User: The surface to be covered is a patch of strands, with neighbouring loops and helices, on an Arc family DNA-binding protein from Aeromonas, possibly one domain of it.

Target: MSQQLKPYPLRMPDEMREKLQGFAAIYGRSLNAEIVNRLELSLMNQSQLPTLIDANRAKELATAARQQLPMLIMDKVITEINRSISHGHNGAYVDLNEFELEFLSEEHFEKILEPVTKKLADAGYTVEDLNVGSMSIDF

Starting minibinder: MSEAEKRRLYKIGMKLASPTIKEAYEKGLYPEAKPIRKEMREALKRGDVEGFRRAYRELQELVARN

Folding the sequences together gives this model.
């Protein structure tokens, strides 16, 4: 039986709140749940004293983490494209190993990468060699 | 070979080749590597392991001589 959570007053920039509200709506959960999921995932990455959470909660957090991956991957893609441009290159290699995508189901992998590849294609890039560990981008 | 097996082969093969593809990009060889990479992908998609190995070796040789 979980403890009833105490309210904690939190102030945040309006733009941040609006973004989180948008994500919460897309994913079908409350703004509070969206915020708590993101904070819990962040703390898990920094924890020096790991704790065992319920399996149902672990499933919820894993889903929330997967939902963040398209944005995280897109950030890295943009960074690598810009680095390649600064070197005068017309191609970029993006290392995806840090996301450990090879451990996801094929369905999850495709859903995560589809918005990334669509955005790149809409911007005029050619994406090739897409796999669980990398993608190649030509321009 | 089933579609699931081909997808697994594709993931394994392209992950194996990733460091060499990365090196080709770092050396500016992506135009020269492009047809080789295409053959690697198509060999994996048809389940042709030997075709993939030949193309992968060709890519390794391209990178090594540059």
């Amino acid at each position: 039986m979980s403890q009833q959570l105490k309210p904690y007053p939190l102030r945040m920039p309006d733009e941040m709140r609006e973004k989180l509200q948008g994500f919460a709506a897309i994913y079908g959960r409350s703004l509070n749940a969206e915020i708590v999921n993101r904070l819990e995932l962040s703390l898990m990455n920094q924890s020096q004293l790991p704790t065992l959470i319920d399996a149902n909660r672990a499933k919820e957090l894993a889903t929330a983490a997967r939902q963040q991956l398209p944005m995280l991957i897109m950030d890295k893609v943009i960074t690598e494209i810009n680095r390649s441009i600064s070197h005068g290159h017309n191609g970029a290699y993006v290392d995806l190993n840090e996301f450990e995508l090879e451990f996801l189901s094929e369905e999850h992998f495709e859903k995560i990468l589809e918005p990334v590849t669509k955005k790149l294609a809409d911007a005029g890039y050619t994406v090739e060699d897409l796999n669980v560990g990398s993608m190649s981008i030509d321009f | 070979m089933s579609e699931a097996e081909k997808r697994r082969l594709y993931k394994i093969g392209m992950k194996l080749a990733s460091p060499t593809i990365k090196e080709a990009y770092e050396k500016g060889l992506y135009p020269e590597a492009k047809p080789i990479r295409k053959e690697m992908r198509e060999a994996l998609k048809r389940g042709d392991v030997e075709g993939f190995r030949r193309a992968y070796r060709e890519l390794q040789e391209l990178v090594a001589r540059n």

Where does this design stand?

Reply: The 66-residue binder has no reliably predicted position on the target. All the structures and binding outcomes here come from computation, and none from measurement. Each trial applies substitutions to the best design so far and is compared with it.

User: What does M14R do in the binder's first helix?

Reply: Predicted affinity is essentially unchanged. With methionine or arginine, the binder's placement is too uncertain for contacts to be read, so M14 stays.

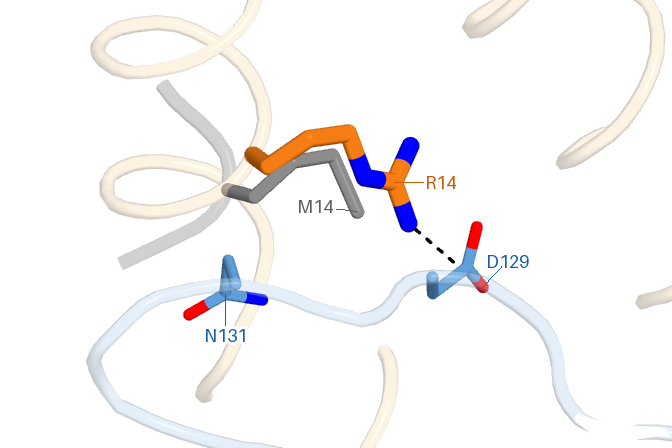
M14R near the target's D129 and N131, with the old side chain gray, the new one orange and target residues blue. Here and below, any dashes link polar atoms that lie close in one sampled model; only those that persist from model to model count as bonds in the text.

User: And K11I, in the same helix?

Reply: Predicted affinity rises. The binder now has a credible pose, in which the backbone of I11 hydrogen bonds to the target's N131. Trading a flexible, charged side chain for a compact hydrophobic one may help the helix settle, though a backbone bond does not explain that preference. K11I is carried forward.

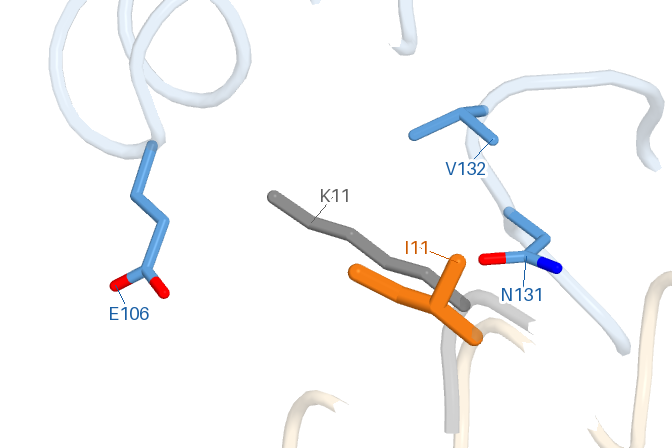
K11I with the target's E106, N131 and V132.

User: What about K22Q and E26D together?

Reply: They bring a predicted gain, and both are kept. Q22 lies against the target's Y93, as the lysine did. E26 only grazed the target's H89, whereas D26 forms a salt bridge with its R83.

The pose also shifts. The binder's I11, K15 and S18 gain contacts with the target's E102, N97 and D95, respectively, while R7 loses the target's E106 and I11 its bond to N131. An extra acid and one fewer positive charge plausibly suit R83, but neither substitution can be credited alone.

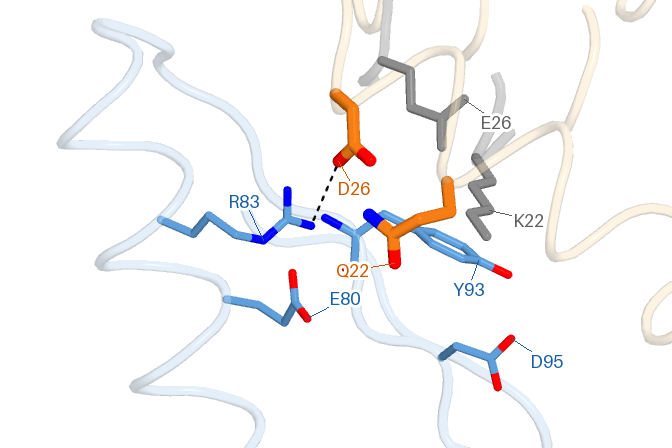
K22Q and E26D with the target's E80, R83, Y93 and D95.

User: How does K15R compare?

Reply: Predicted affinity holds level. The binder's K15 already touches the target's N97 and pairs with its E102. Arginine does both and adds a hydrogen bond to N97, with no evident benefit. Either positive side chain seems to serve, and K15 remains.

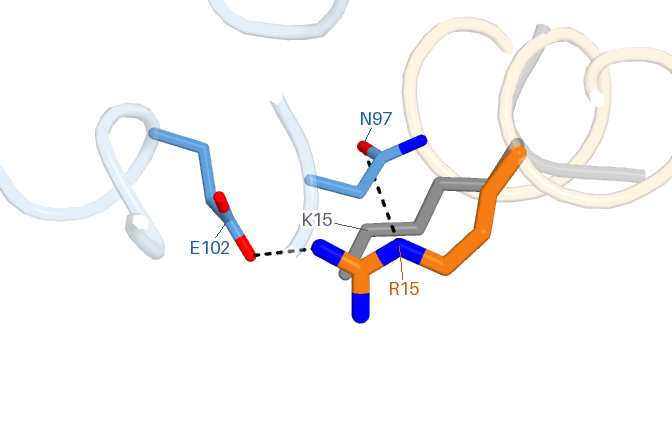
K15R with the target's N97 and E102.

User: What happens with Y25D?

Reply: Predicted affinity falls sharply, and the binder no longer has a dependable pose. Its Y25, on the first helix, spreads over the target's strand residues G91, A92, Y93 and S136. A small, charged aspartate probably cannot replace that broad aromatic surface. The tyrosine stays.

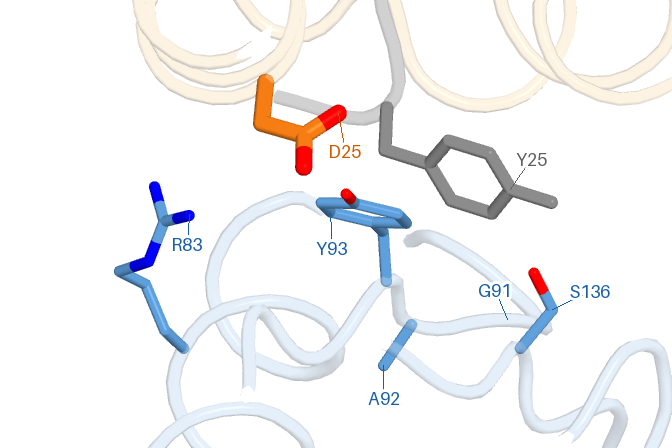
Y25D with the target's R83, G91, A92, Y93 and S136.

User: Suppose Q22K is combined with R37M, in the second helix?

Reply: Predicted affinity is lower, so neither is kept. The binder's K22 retains contact with the target's Y93 and gains a salt bridge to E80, but sits near the like charge of R83.

The binder's R37 touched the target's Y93 and D129, formed a salt bridge with D129, and hydrogen bonded to that residue's backbone and to S134 and S136. Methionine merely brushes S136. Losing this network is a likely cost, though repulsion at position 22 may contribute.

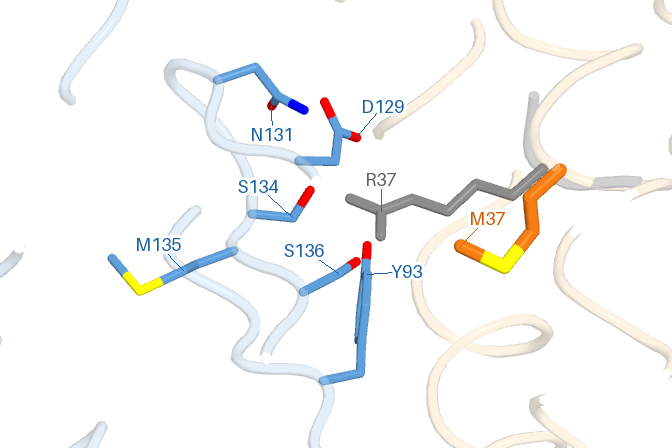
R37M with the target's Y93, D129, N131, S134, M135 and S136.

User: What comes of S18I with Y30T?

Reply: A large predicted loss, and both are dropped. The binder's S18, in the first helix, hydrogen bonded to the target's Y93 and D95. Isoleucine touches these, plus G133 and S134, but has no hydroxyl for those bonds.

In the second helix, the binder's Y30 rested against the target's H89, N90 and G91 and hydrogen bonded to the N90 backbone. Threonine makes no lasting contact. Either change, or both, could be responsible.

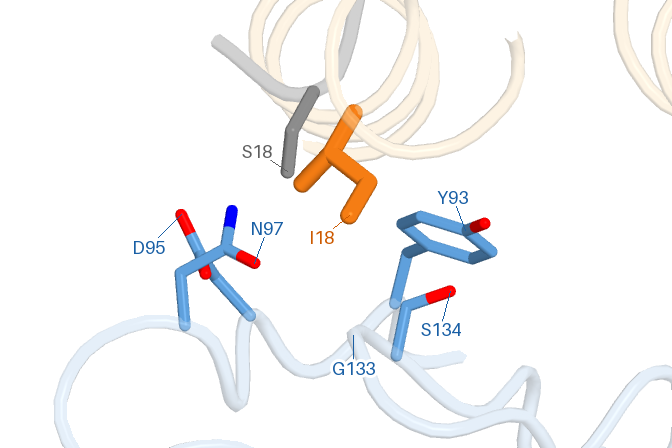
S18I with the target's Y93, D95, N97, G133 and S134.

User: And Y30R by itself?

Reply: Predicted affinity falls. Arginine keeps contact with the target's G91 and forms a salt bridge with D138, but gives up H89 and N90, including the backbone hydrogen bond. The binder's Y25 also loses some packing. The new charge pair apparently cannot make up for the tyrosine's fit along this loop, so Y30 stays.

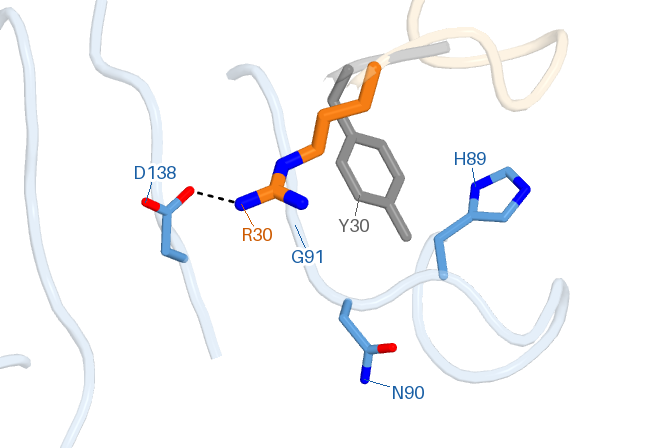
Y30R with the target's H89, N90, G91 and D138.

User: How does Q22Y fare?

Reply: Predicted affinity is far lower, and Q22 is retained. Glutamine touches only the target's Y93, while tyrosine also lies against E80 and R83 and hydrogen bonds to both. The contacts do not explain the result. Crowding those charged residues with a bulky ring might carry a cost, but that is conjecture.

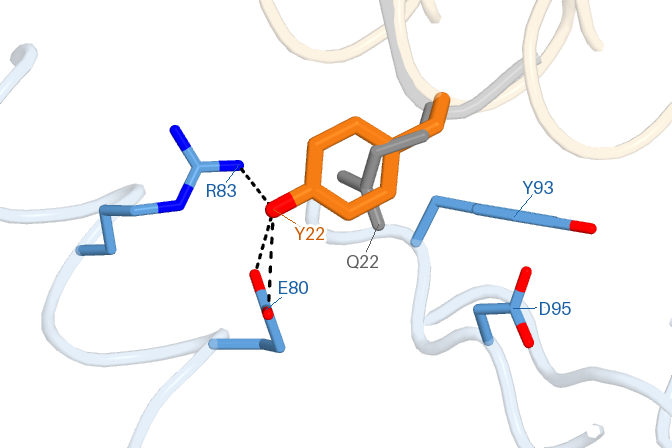
Q22Y with the target's E80, R83, Y93 and D95.

User: What does I12E do, in the first helix?

Reply: Predicted affinity rises, and I12E joins the best design so far. Neither side chain makes persistent contact with the target, so the interface offers no direct explanation. Glutamate may suit an exposed position better, or stabilize the helix through the binder's nearby positive residues.

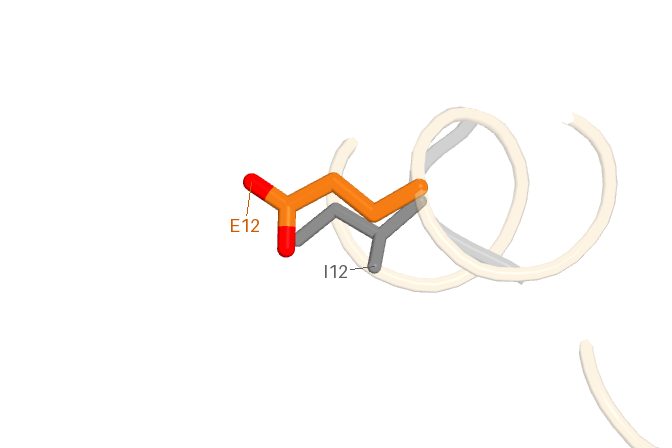
I12E, with no target residue close enough to be drawn.

User: What about Y30H?

Reply: It gives a predicted loss and is set aside. Histidine touches only the target's G91, losing the tyrosine's contacts with H89 and N90 and its backbone hydrogen bond. The binder's R37 also loses its bond to the target's S134. The smaller ring seems unable to span the loop.

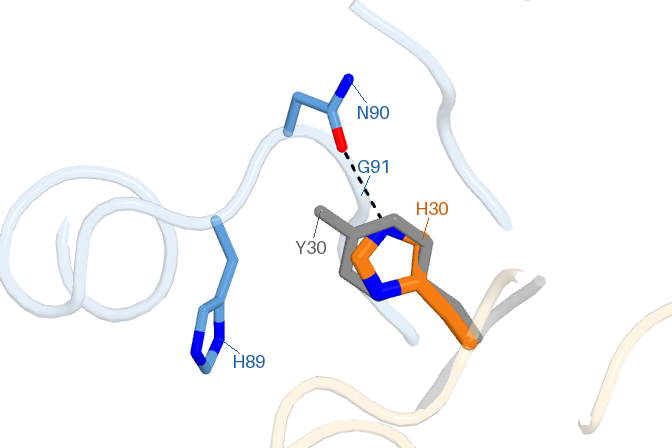
Y30H with the target's H89, N90 and G91.

User: And S18V?

Reply: Predicted affinity falls steeply, with no trustworthy pose remaining. Valine cannot make the serine's hydrogen bonds to the target's Y93 and D95, and it brings a branched hydrophobic group toward an acid. Since this substitution comes alone, it supports keeping a small polar residue here and suggests that isoleucine contributed to the earlier loss. S18 stays.

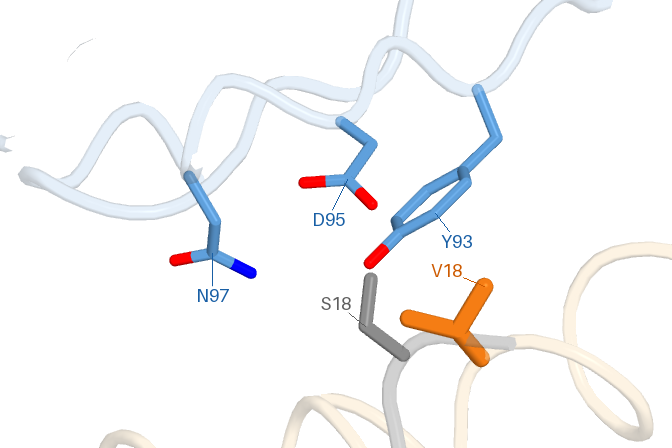
S18V with the target's Y93, D95 and N97.

User: What is the result of Y25I?

Reply: Predicted affinity is much lower, and the binder's placement becomes uncertain. Isoleucine is hydrophobic, but it lacks the flat ring that covers the target's G91, A92, Y93 and S136. Taken with the aspartate result, this suggests that shape and reach matter. Y25 is retained.

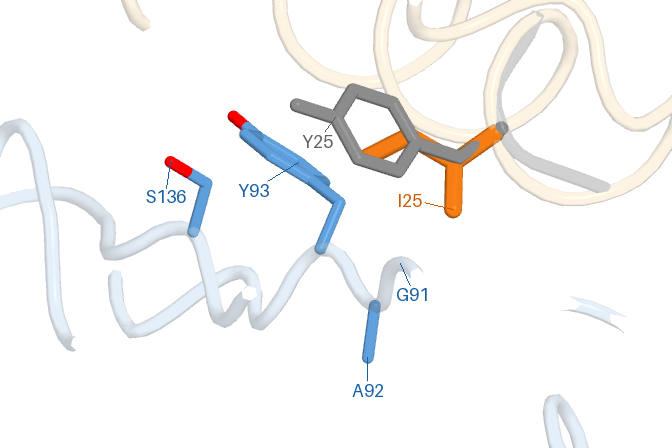
Y25I, laid onto the earlier design's pose, with the target's G91, A92, Y93 and S136.

User: How about R7L, near the start of the first helix?

Reply: Predicted affinity stays about the same. The binder's R7 hydrogen bonds to the backbone of the target's E102, whereas leucine has no stable contact. That peripheral bond appears to contribute little. The best design so far keeps R7.

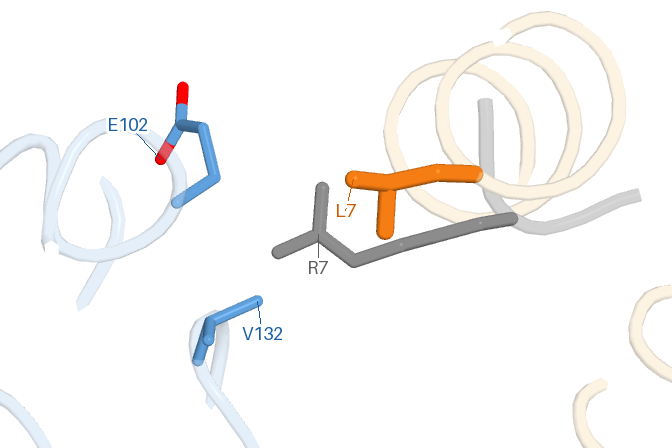
R7L with the target's E102 and V132.

User: What does R41M do in the second helix?

Reply: Predicted affinity is higher, and R41M is carried forward. Arginine touched the target's D129 and formed a salt bridge with it. Methionine gives up the charge pair but lies against both D129 and N131.

The binder's Y10 gains packing and a hydrogen bond with the target's N131, and Y25 bonds to S136. Meanwhile, the binder's R37 loses its packing and salt bridge with D129 and its bond to S136. A closer fit around this loop may outweigh the salt bridges, which are often worth little when exposed to water.

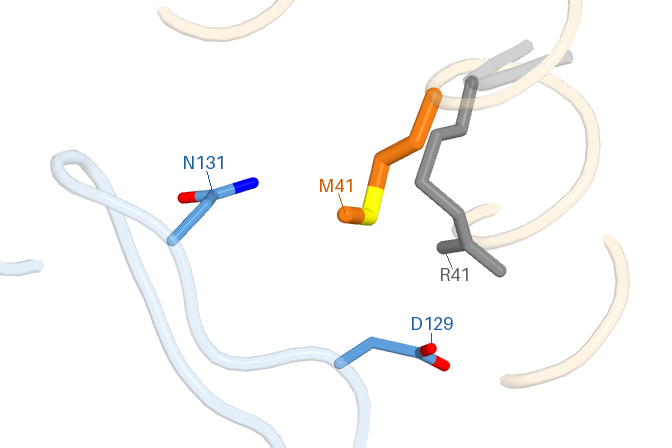
R41M with the target's D129 and N131.

User: And Y25R?

Reply: The predicted loss is large, and no pose can be assigned with confidence. The binder's Y25 covers the target's G91, A92 and Y93, hydrogen bonds to S136, and bonds through its own backbone to H89. Arginine has length but no aromatic ring, the feature also missing from aspartate and isoleucine. Y25 stays.

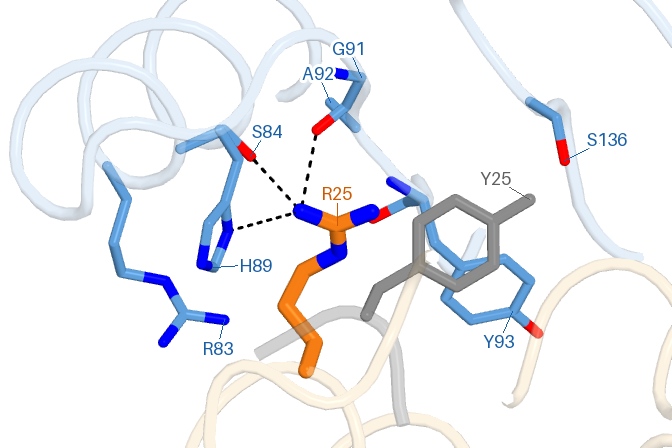
Y25R with the target's R83, S84, H89, G91, A92, Y93 and S136.

User: What happens when Y30W is paired with M41D?

Reply: Predicted affinity falls a long way, and neither is adopted. Tryptophan still covers the target's H89, N90 and G91 but loses the hydrogen bond to the N90 backbone. Aspartate loses methionine's contacts with the target's D129 and N131, and its charge may be repelled by D129. The binder's K34 and K38 also lose packing against the target's E128 and D129, respectively. The two substitutions' effects cannot be separated.

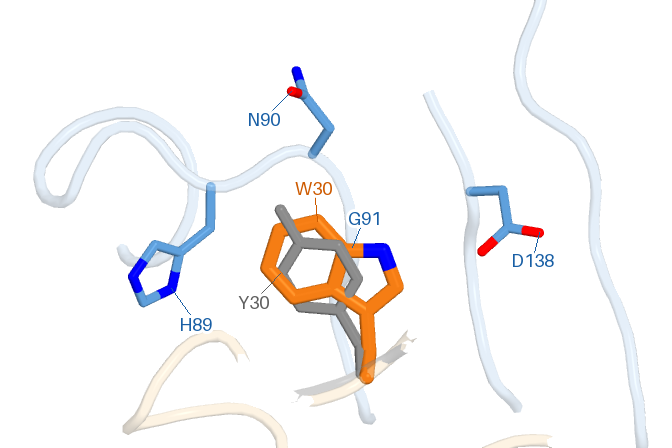
Y30W with the target's H89, N90, G91 and D138.

User: Which design is best overall?

Reply: The one carrying K11I, I12E, K22Q, E26D and R41M. Its predicted affinity is far higher than the starting design's, and its interface is modelled with confidence.

Final sequence: MSEAEKRRLYIEGMKLASPTIQEAYDKGLYPEAKPIRKEMMEALKRGDVEGFRRAYRELQELVARN

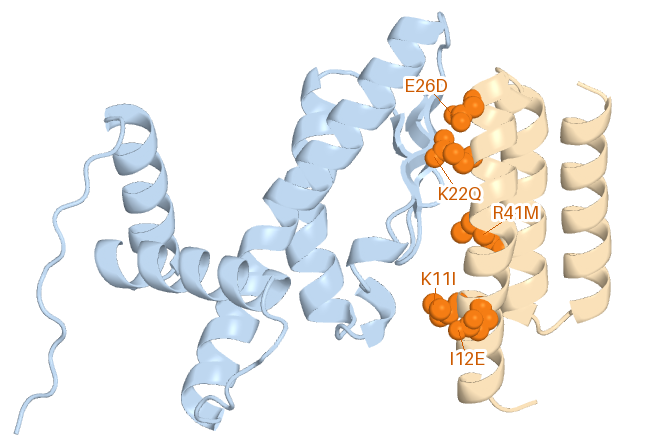
The final complex, with the target pale blue, the binder pale orange and side chains that differ from the start as orange spheres.

User: What does this target want from a binder?

Reply: The predictions favor tyrosine at binder position 25, over the target's G91 to Y93, and a small hydrogen-bonding serine at 18, facing Y93 and D95. They also favor tyrosine at 30, covering the target's H89 to G91 and bonding to the N90 backbone.

Around this core, the binder's I21 and Q22 meet the target's Y93, D26 pairs with R83, and K34 pairs with E128 and D138. The binder's R37 reaches the target's Y93, D129 and S134, although its importance is never tested alone. Near the target's E102, the predictions favor isoleucine at binder position 11 and accept lysine or arginine at 15. Methionine is preferred at 41, beside the target's D129 and N131, and glutamate at 12, away from the interface.

They argue against removing the ring at binder position 25, placing branched hydrophobic residues at 18, shrinking or charging 30, and putting tyrosine at 22. Lysine at 22 and aspartate at 41 are suspect near like charges on the target, though neither is isolated. An added salt bridge or hydrogen bond does not by itself raise predicted affinity, so preserve the fit of S18, Y25 and Y30 before reaching for more contacts.